Mutating an antibody Fv against a NUDIX domain protein

The target was a NUDIX domain-containing protein from Pseudonocardiaceae: MNFQFAQKAVVIQDGALLMVRKSAEDPHNPNRWELPGGRMKSHESIDEHLCREIWEEVGLKVAPGRPLSIWSWTMNGGSGAVTVVAVARACDVLDGTITEDNRDEDDYLAESEWVPLDAVLGRDVIPSQEHVLREIVAASLLGASR

The starting Fv, numbered sequentially along each chain, was: VH: QVQLQESGPGLVAPSQSLSITCTVSGFELKISSVNWVRQPPGKGLEWLGMIRSDGTTRYNSALKSRLSISKDNSKSQVFLKMNSLHTDDTARYYCARRDKDNKDYWGQGTTVTVSS VL: DIVLTQSPASLSASVGETVTITCRASGNAYFALAWYQQKQGKSPQLLVYYISSLADGVPSRFSGSGSGTQYSLKINSLQPDDFGSYYCQHRHNKDKTFGGGTKLEIK

Predicted complex (target, then binder):
């Protein structure tokens, strides 16, 4: 049995959620929108991992906060199944501006965008994140004006 | 199983062009990037440039006007071309790749001497 | 482009000693700082990526640290196989820069 851990950042500013689009070359979810983040790869703490992923993908320095949602999915490969467990965490922006300049040379990401909360569910989102995104949007609209 | 191997001319005269081929195996160029790095004798490493999976390139800004990187995905080959050679371009030339899991792969390098 | 300045340029040490090599960046490198080892006549090998993550097969006596513009590679309990050259690297999508190198020689 193979398990992997992933973290996603929930960054909300001025009533908009930070999202990224998968590039057309992504083998699984081409052109679909998601929360920024990724799988934990090795010797990082969970805070270091999320900070690095967000800096790498969207160029922001963030303070990771409390978990907001947990979910999982299973991927099947030729050698067996991999279950990924993911946590979405609240993040505050500490510094930086949106840029794609820090990304890994082999990533499959296209533009990053601040998406108004009321427009998030109208995007073509990665199916495994649709439920999580619905929860985040509902909680954010109930929790106050921002 | 991942391998990269450089093949170049050995000796080249100044003002001419350098062409080096990197032949790869164990991964697919259509979904991977490859970097070029050189090392003059007794000196440090210098990044030259890269080609991404989609064929876009990035170059060392100091050398950009003289460099061209291209590839042939079906032949598993990446090409480095450098124009207007100087004796200072004498170096060992490497192709290298770091995959998304941060595993690092280098060729053994090929020495190019620029001399009359 | 970020410029990396390594110090010292060369270093002599005995087996069993602990040494530290530093890398100063002309601007904040954030997480994009790696360390390479190169033994004479061999290709470079990745030691550390993302400042402090050890590459596969690298002994735990190696450690990377730093933030902002100051970074270090520490080697505890030097072994004969550790002598060679060490390079820091800033890996940015637009540009990649190596430090000038540090040659570690046996005393």
């Amino acid at each position: 049995m193979n398990f992997q851990f992933a973290q996603k950042a929930v960054v909300i500013q001025d009533g908009a959620l930070l999202m990224v689009r998968k590039s057309a070359e992504d083998p699984h979810n081409p052109n679909r929108w998601e929360l920024p983040g990724g799988r934990m790869k090795s010797h990082e703490s969970i805070d270091e991992h999320l900070c690095r992923e967000i800096w790498e993908e969207v160029g922001l320095k963030v303070a990771p906060g409390r978990p907001l949602s947990i979910w999982s999915w299973t991927m099947n490969g030729g050698s067996g199944a991999v279950t990924v467990v993911a946590v979405a965490r609240a993040c505050d922006v500490l510094d930086g501006t949106i840029t794609e300049d820090n990304r890994d040379e082999d990533d499959y990401l296209a533009e990053s965008e601040w998406v108004p909360l009321d427009a998030v569910l109208g995007r073509d989102v990665i199916p495994s994140q649709e439920h999580v995104l619905r929860e985040i949007v509902a909680a954010s609209l109930l929790g106050a004006s921002r | 199983q991942v391998q990269l191997q450089e093949s170049g001319p050995g000796l080249v005269a100044p003002s001419q062009s350098l062409s080096i081929t990197c032949t790869v195996s164990g991964f697919e160029l259509k979904i991977s990037s490859v970097n070029w790095v050189r090392q003059p004798p007794g000196k440090g490493l210098e990044w030259l440039g890269m080609i991404r999976s989609d064929g876009t390139t990035r170059y060392n800004s100091a050398l950009k006007s003289r460099l061209s990187i291209s590839k042939d995905n079906s032949k598993s080959q990446v090409f480095l071309k450098m124009n207007s050679l100087h004796t200072d371009d004498t170096a060992r030339y490497y192709c290298a790749r770091r995959d998304k899991d941060n595993k690092d792969y280098w060729g053994q390098g090929t020495t190019v001497t620029v001399s009359s | 482009d970020i410029v990396l300045t390594q110090s010292p340029a060369s270093l002599s040490a005995s087996v069993g000693e602990t040494v530290t090599i530093t890398c100063r960046a002309s601007g904040n490198a954030y997480f994009a700082l790696a360390w390479y080892q190169q033994k004479q006549g061999k290709s470079p090998q990745l030691l550390v990526y993302y400042i402090s993550s050890l590459a596969d097969g690298v002994p735990s006596r190696f450690s990377g640290s730093g933030s902002g513009t100051q970074y270090s590679l520490k080697i505890n309990s030097l072994q004969p196989d550790d002598f060679g050259s060490y390079y820091c690297q800033h890996r940015h999508n637009k540009d990649k820069t190596f430090g000038g190198g540090t040659k570690l020689e046996i005393k």

All structures and changes in binding described here were predicted, and none was measured.

The first variant, VH S33K+R52Y+R97H with VL H92N, ranked far lower than the start and could not be placed reliably on the target. VH Ser33 had hydrogen-bonded to the target's Asp106, VH Arg97 had formed a salt bridge with it, and VL His92 had bonded to the target's Asp101 and Asn102. VH Arg52 had only grazed this acidic loop. Histidine is shorter than arginine and mostly uncharged, but no single mutation could be blamed.

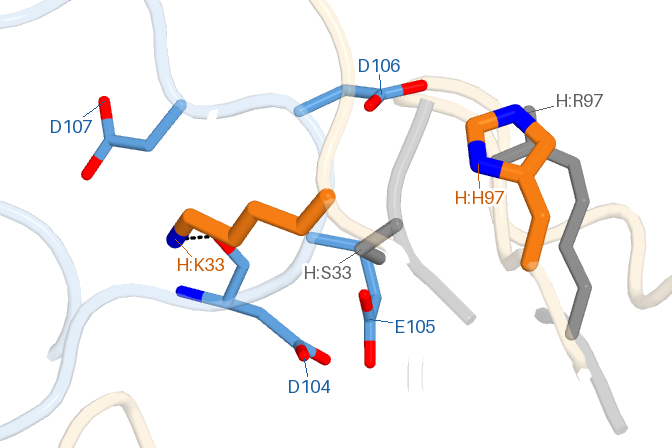
VH S33K+R97H beside target Asp104 to Asp107, with old side chains in gray, new ones in orange and target residues in blue. Only one of the repeated predictions is pictured each time, with dashes for its possible hydrogen bonds; only those that persist from model to model count as bonds in the text.

VL H92R had a positive predicted effect and became the working design. Arginine gave up histidine's bond to the backbone of the target's Asp101 but kept a hydrogen bond to Asn102. VL Asn93 gained a backbone bond to the target's Arg103, and VL Tyr50 settled against its Glu56. A long, positive side chain plausibly suited the acidic surroundings.

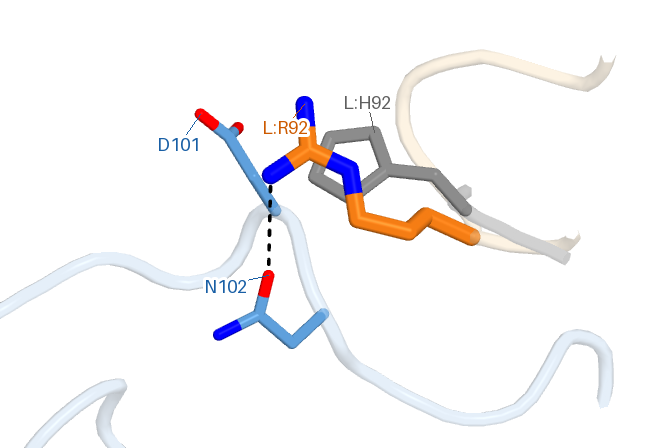
VL H92R with target Asp101 and Asn102.

VL Y30V+F31M+N93H+K96Y ranked far lower, with no dependable binding position. In CDR-L1, VL Tyr30 and Phe31 had rested on the target's helical Trp55. In CDR-L3, VL Asn93 had bonded to the target loop's backbone and VL Lys96 had paired with its Glu105. Two aromatic rings and a charge went together, so their separate costs were unknown.

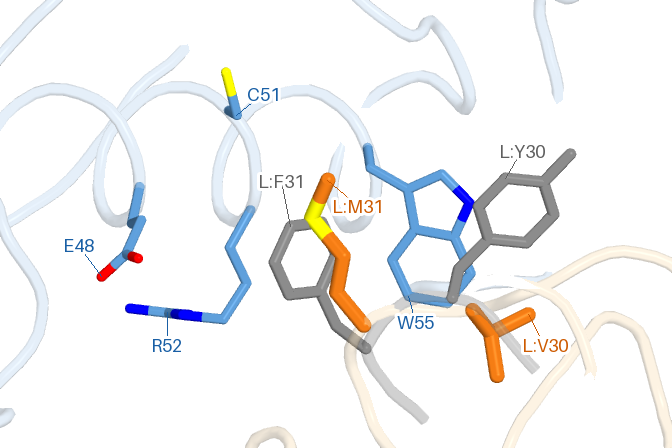
VL Y30V+F31M with target Glu48, Cys51, Arg52 and Trp55.

The predicted effect of VH K30N+I31S+D54K with VL R91K was negative. The VH positions hardly met the target before or after. VL Arg91, however, had formed a salt bridge with the target's Glu105 that lysine did not reproduce, and neighboring CDR-L3 contacts also slipped. Arginine's reach and broad charged tip may have mattered, although this mutation was not isolated.

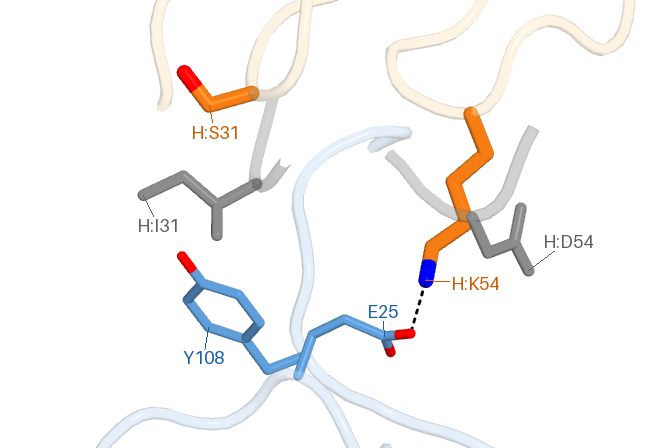
VH I31S+D54K with target Glu25 and Tyr108.

VL F31A ranked far lower, and the modelled complex became uncertain. The phenylalanine ring had lain across Cys51, Arg52 and Trp55 of the target's helix. Alanine's methyl group could hardly cover that surface, which suggested that the ring was an anchor.

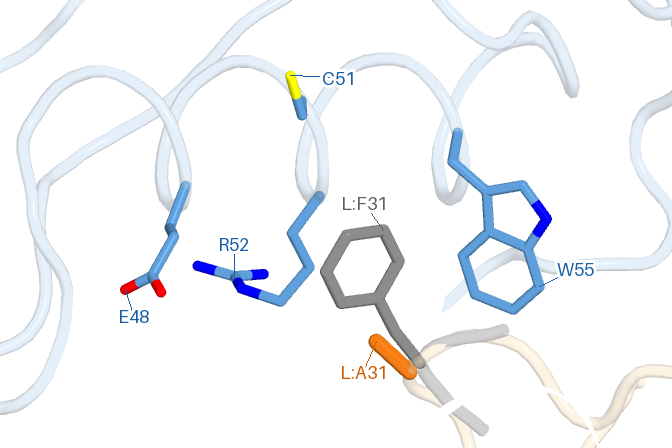
VL F31A, laid onto the earlier design's pose, with target Glu48, Cys51, Arg52 and Trp55.

With VL F31I, the predicted effect was negative. Isoleucine reached the target's Trp55 but no longer Cys51 or Arg52. VL Tyr50 gained a hydrogen bond to the target's Asp104, while VL Asn93 lost its bond to Arg103. A branched hydrophobic group seemed only a partial substitute for a flat ring.

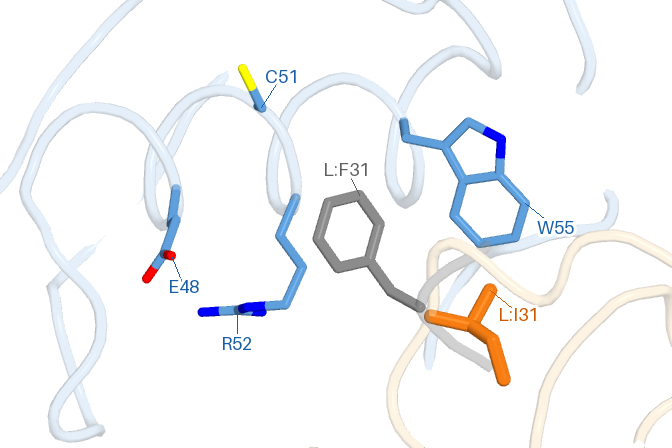
VL F31I with target Glu48, Cys51, Arg52 and Trp55.

VL Y50S left the ranking about the same and was not kept. This CDR-L2 tyrosine had leaned on the target's Arg52 and Glu56 and hydrogen-bonded to the latter, whereas serine only brushed them. Either those contacts added little, or a new one between VH Ile31 and the target's Glu25 compensated.

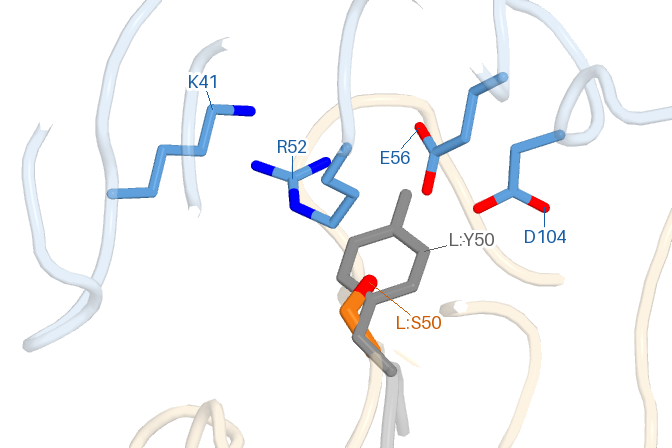
VL Y50S with target Lys41, Arg52, Glu56 and Asp104.

VH D99E, in CDR-H3, ranked lower. Aspartate had scarcely reached the target's Asp106, and glutamate made no lasting contact. The losses lay elsewhere: VL Arg91's salt bridge to the target's Glu105 and VL Asn93's bond to Arg103. The longer side chain may have disturbed the neighboring binder loop.

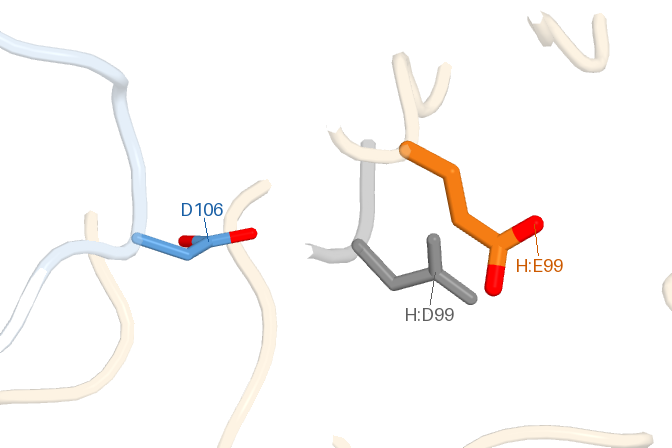
VH D99E with target Asp106.

The predicted effect of VL F31L was strongly negative, and no trustworthy complex emerged. Leucine, though bulky and hydrophobic, apparently could not replace the ring against the target's Cys51, Arg52 and Trp55. The contacts did not explain why it fared worse than isoleucine.

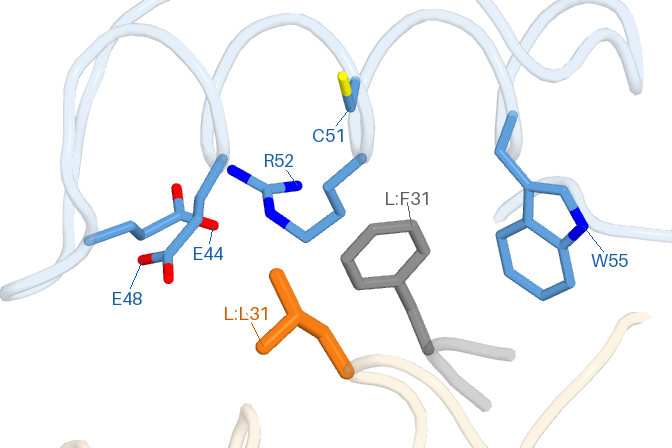
VL F31L with target Glu44, Glu48, Cys51, Arg52 and Trp55.

VL F31Y ranked higher and became the working design. Tyrosine kept a ring against the target's Arg52 and Trp55, and VH Ser53 came into contact with its Glu25. This fitted a preference for an aromatic side chain, but no hydrogen bond from the added hydroxyl appeared to explain the gain.

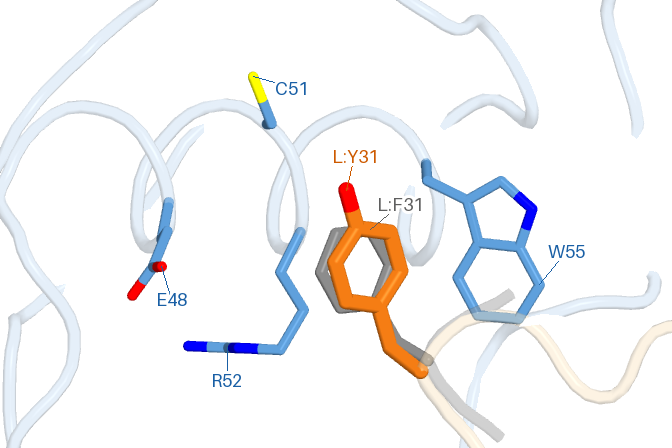
VL F31Y with target Glu48, Cys51, Arg52 and Trp55.

VL Y30E+A32S+S53N+N93L had a positive predicted effect, and all four mutations were carried forward. VL Glu30 and Ser32 still sat against the target's Trp55, so position 30 did not seem to need a ring. VL Asn53 turned a glancing contact into a hydrogen bond with the target's Ser42 and contact with Glu44. VL Leu93 bonded through its backbone to the target's Asp101 and Arg103, and extended its packing to Glu105. VH Arg52 gained a bond to that glutamate's backbone and VL Lys94 a salt bridge to the target's Asp101, while VH Ile31 left Tyr108. The credit belonged to the set.

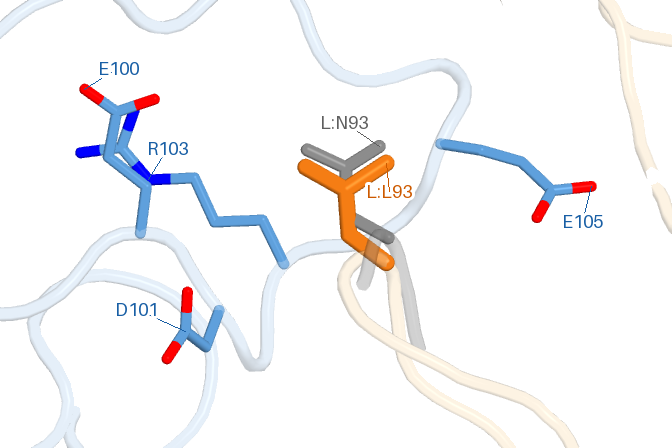
VL N93L with target Glu100, Asp101, Arg103 and Glu105.

VH E28S+D101N with VL R92E+K94G ranked far lower. VL Glu92 lost arginine's hydrogen bond to the target's Asn102, and VL Gly94 kept a backbone bond to the target's Asp101 but no salt bridge. VH Asn101 reduced a salt bridge with the target's Lys41 to a hydrogen bond, while VH position 28 stayed out of contact. The binder shifted, and VH Ser33 lost its hold on the target's Glu105. Stripping positive charge from beside an acidic loop was a likely contributor.

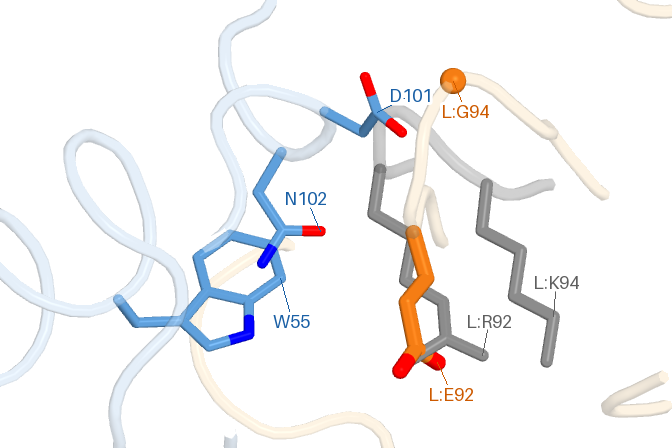
VL R92E+K94G with target Trp55, Asp101 and Asn102, the old binder laid onto the new pose.

For VL Y49E+N53K+R91Q+L93F, the predicted effect was strongly negative and the binding position unresolved. Framework VL Tyr49 had been peripheral, but VL Asn53 had bonded to the target's Ser42, and VL Arg91 and Leu93 had both engaged its Glu105. Neutral glutamine could not supply arginine's salt bridge, one of several possible causes.

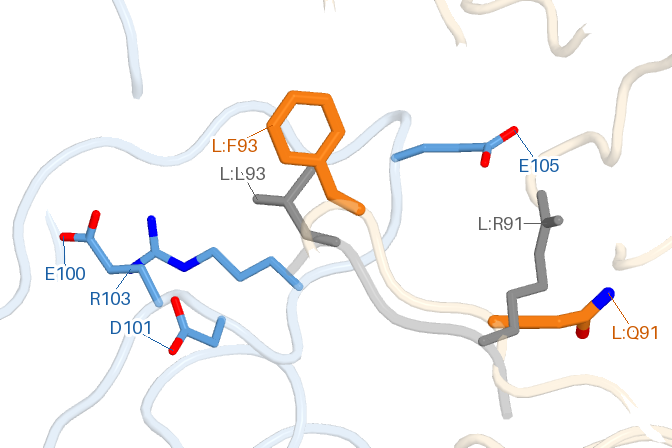
VL R91Q+L93F with target Glu100, Asp101, Arg103 and Glu105.

VL R92Y ranked far lower. Arginine had lain along the target's Asp101 and Asn102 and bonded to the latter, whereas tyrosine only skimmed Asn102. Hydrogen bonds from VH Arg52, VL Asn53 and VL Leu93 also disappeared, and VH Lys100 came close to the target's like-charged Arg39. A large, neutral ring appeared to fit poorly here and unsettle the wider interface.

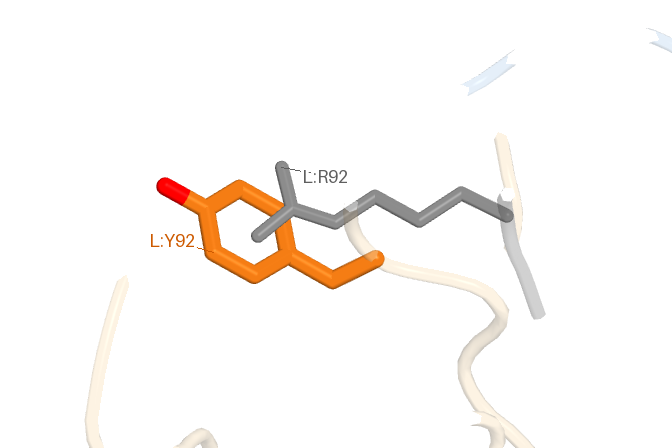
VL R92Y, with the old binder laid onto the new pose and no target residue near enough to draw.

VH S53F was roughly neutral in the predictions and was not retained. Serine had made no persistent contact, while phenylalanine nestled against the target's Glu25, Asp106, Asp107 and Tyr108. A nonpolar ring among mostly acidic groups may have gained little from that extra contact.

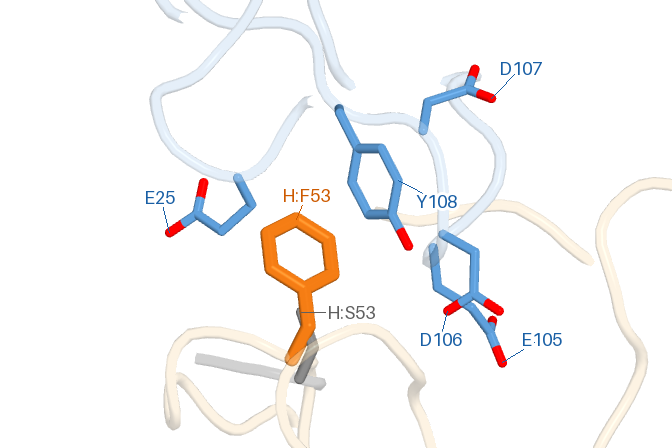
VH S53F with target Glu25, Glu105, Asp106, Asp107 and Tyr108.

VL Y31A+R92F+L93P+K94R ranked far lower and yielded no convincing complex. It removed the ring from the target's helix and changed three consecutive residues that had gripped the target's loop around Asp101. Alanine at VL 31 and an aromatic at VL 92 had each been costly alone, and proline lacks a backbone NH to donate a hydrogen bond. Their individual shares remained unknown.

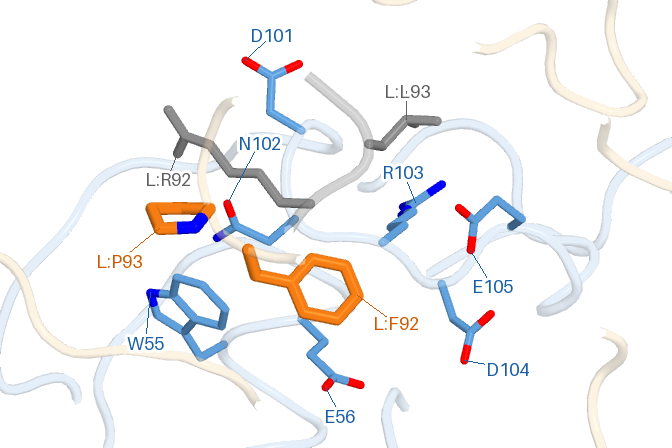
VL R92F+L93P with target Trp55, Glu56 and Asp101 to Glu105.

VH D101A made no appreciable difference to the ranking, so the working design stood. Alanine gave up the salt bridge with the target's Lys41, while VH Ile31 regained contact with its Tyr108. That charge pair seemed dispensable.

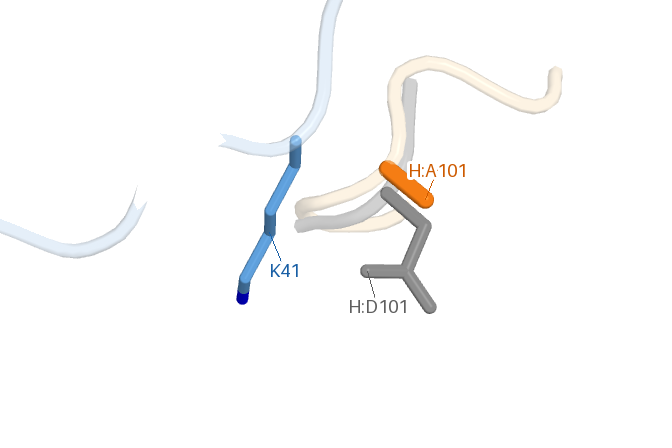
VH D101A with target Lys41.

The best design overall carried VL Y30E+F31Y+A32S+S53N+H92R+N93L and an unchanged VH. It ranked far higher than the start, with a confidently modelled interface: VH: QVQLQESGPGLVAPSQSLSITCTVSGFELKISSVNWVRQPPGKGLEWLGMIRSDGTTRYNSALKSRLSISKDNSKSQVFLKMNSLHTDDTARYYCARRDKDNKDYWGQGTTVTVSS VL: DIVLTQSPASLSASVGETVTITCRASGNAEYSLAWYQQKQGKSPQLLVYYISNLADGVPSRFSGSGSGTQYSLKINSLQPDDFGSYYCQHRRLKDKTFGGGTKLEIK

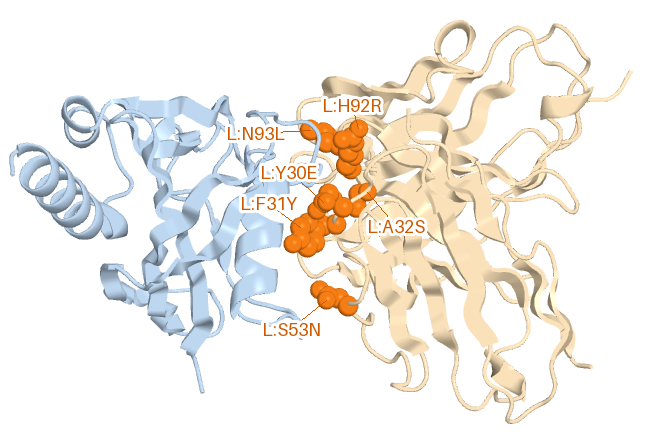
The whole final complex, with the target in pale blue, the binder in pale orange and side chains that differ from the start as orange spheres.

The predictions favored a binder that held two parts of the target. Against the helix bearing Cys51, Arg52 and Trp55, they favored an aromatic ring at VL 31, with tyrosine ahead of phenylalanine. Against the acidic loop from Asp101 to Asp106, they favored positive charges and hydrogen bond donors, most clearly arginine at VL 92. The best design also paired VL Arg91 and Lys96 with the target's Glu105, VL Lys94 with its Asp101 and VH Arg97 with its Asp106, supported by bonds from VH Ser33, VH Asn35 and the VL Leu93 backbone. None of those positions was mutated alone.

The predictions disfavored alanine, isoleucine or leucine at VL 31, tyrosine at VL 92, glutamate at VH 99, and combinations that removed positive charges facing the acidic loop. They were largely indifferent to losing VL Tyr50 or VH Asp101, or to adding a ring at VH 53, so a visible contact did not always mean better predicted binding.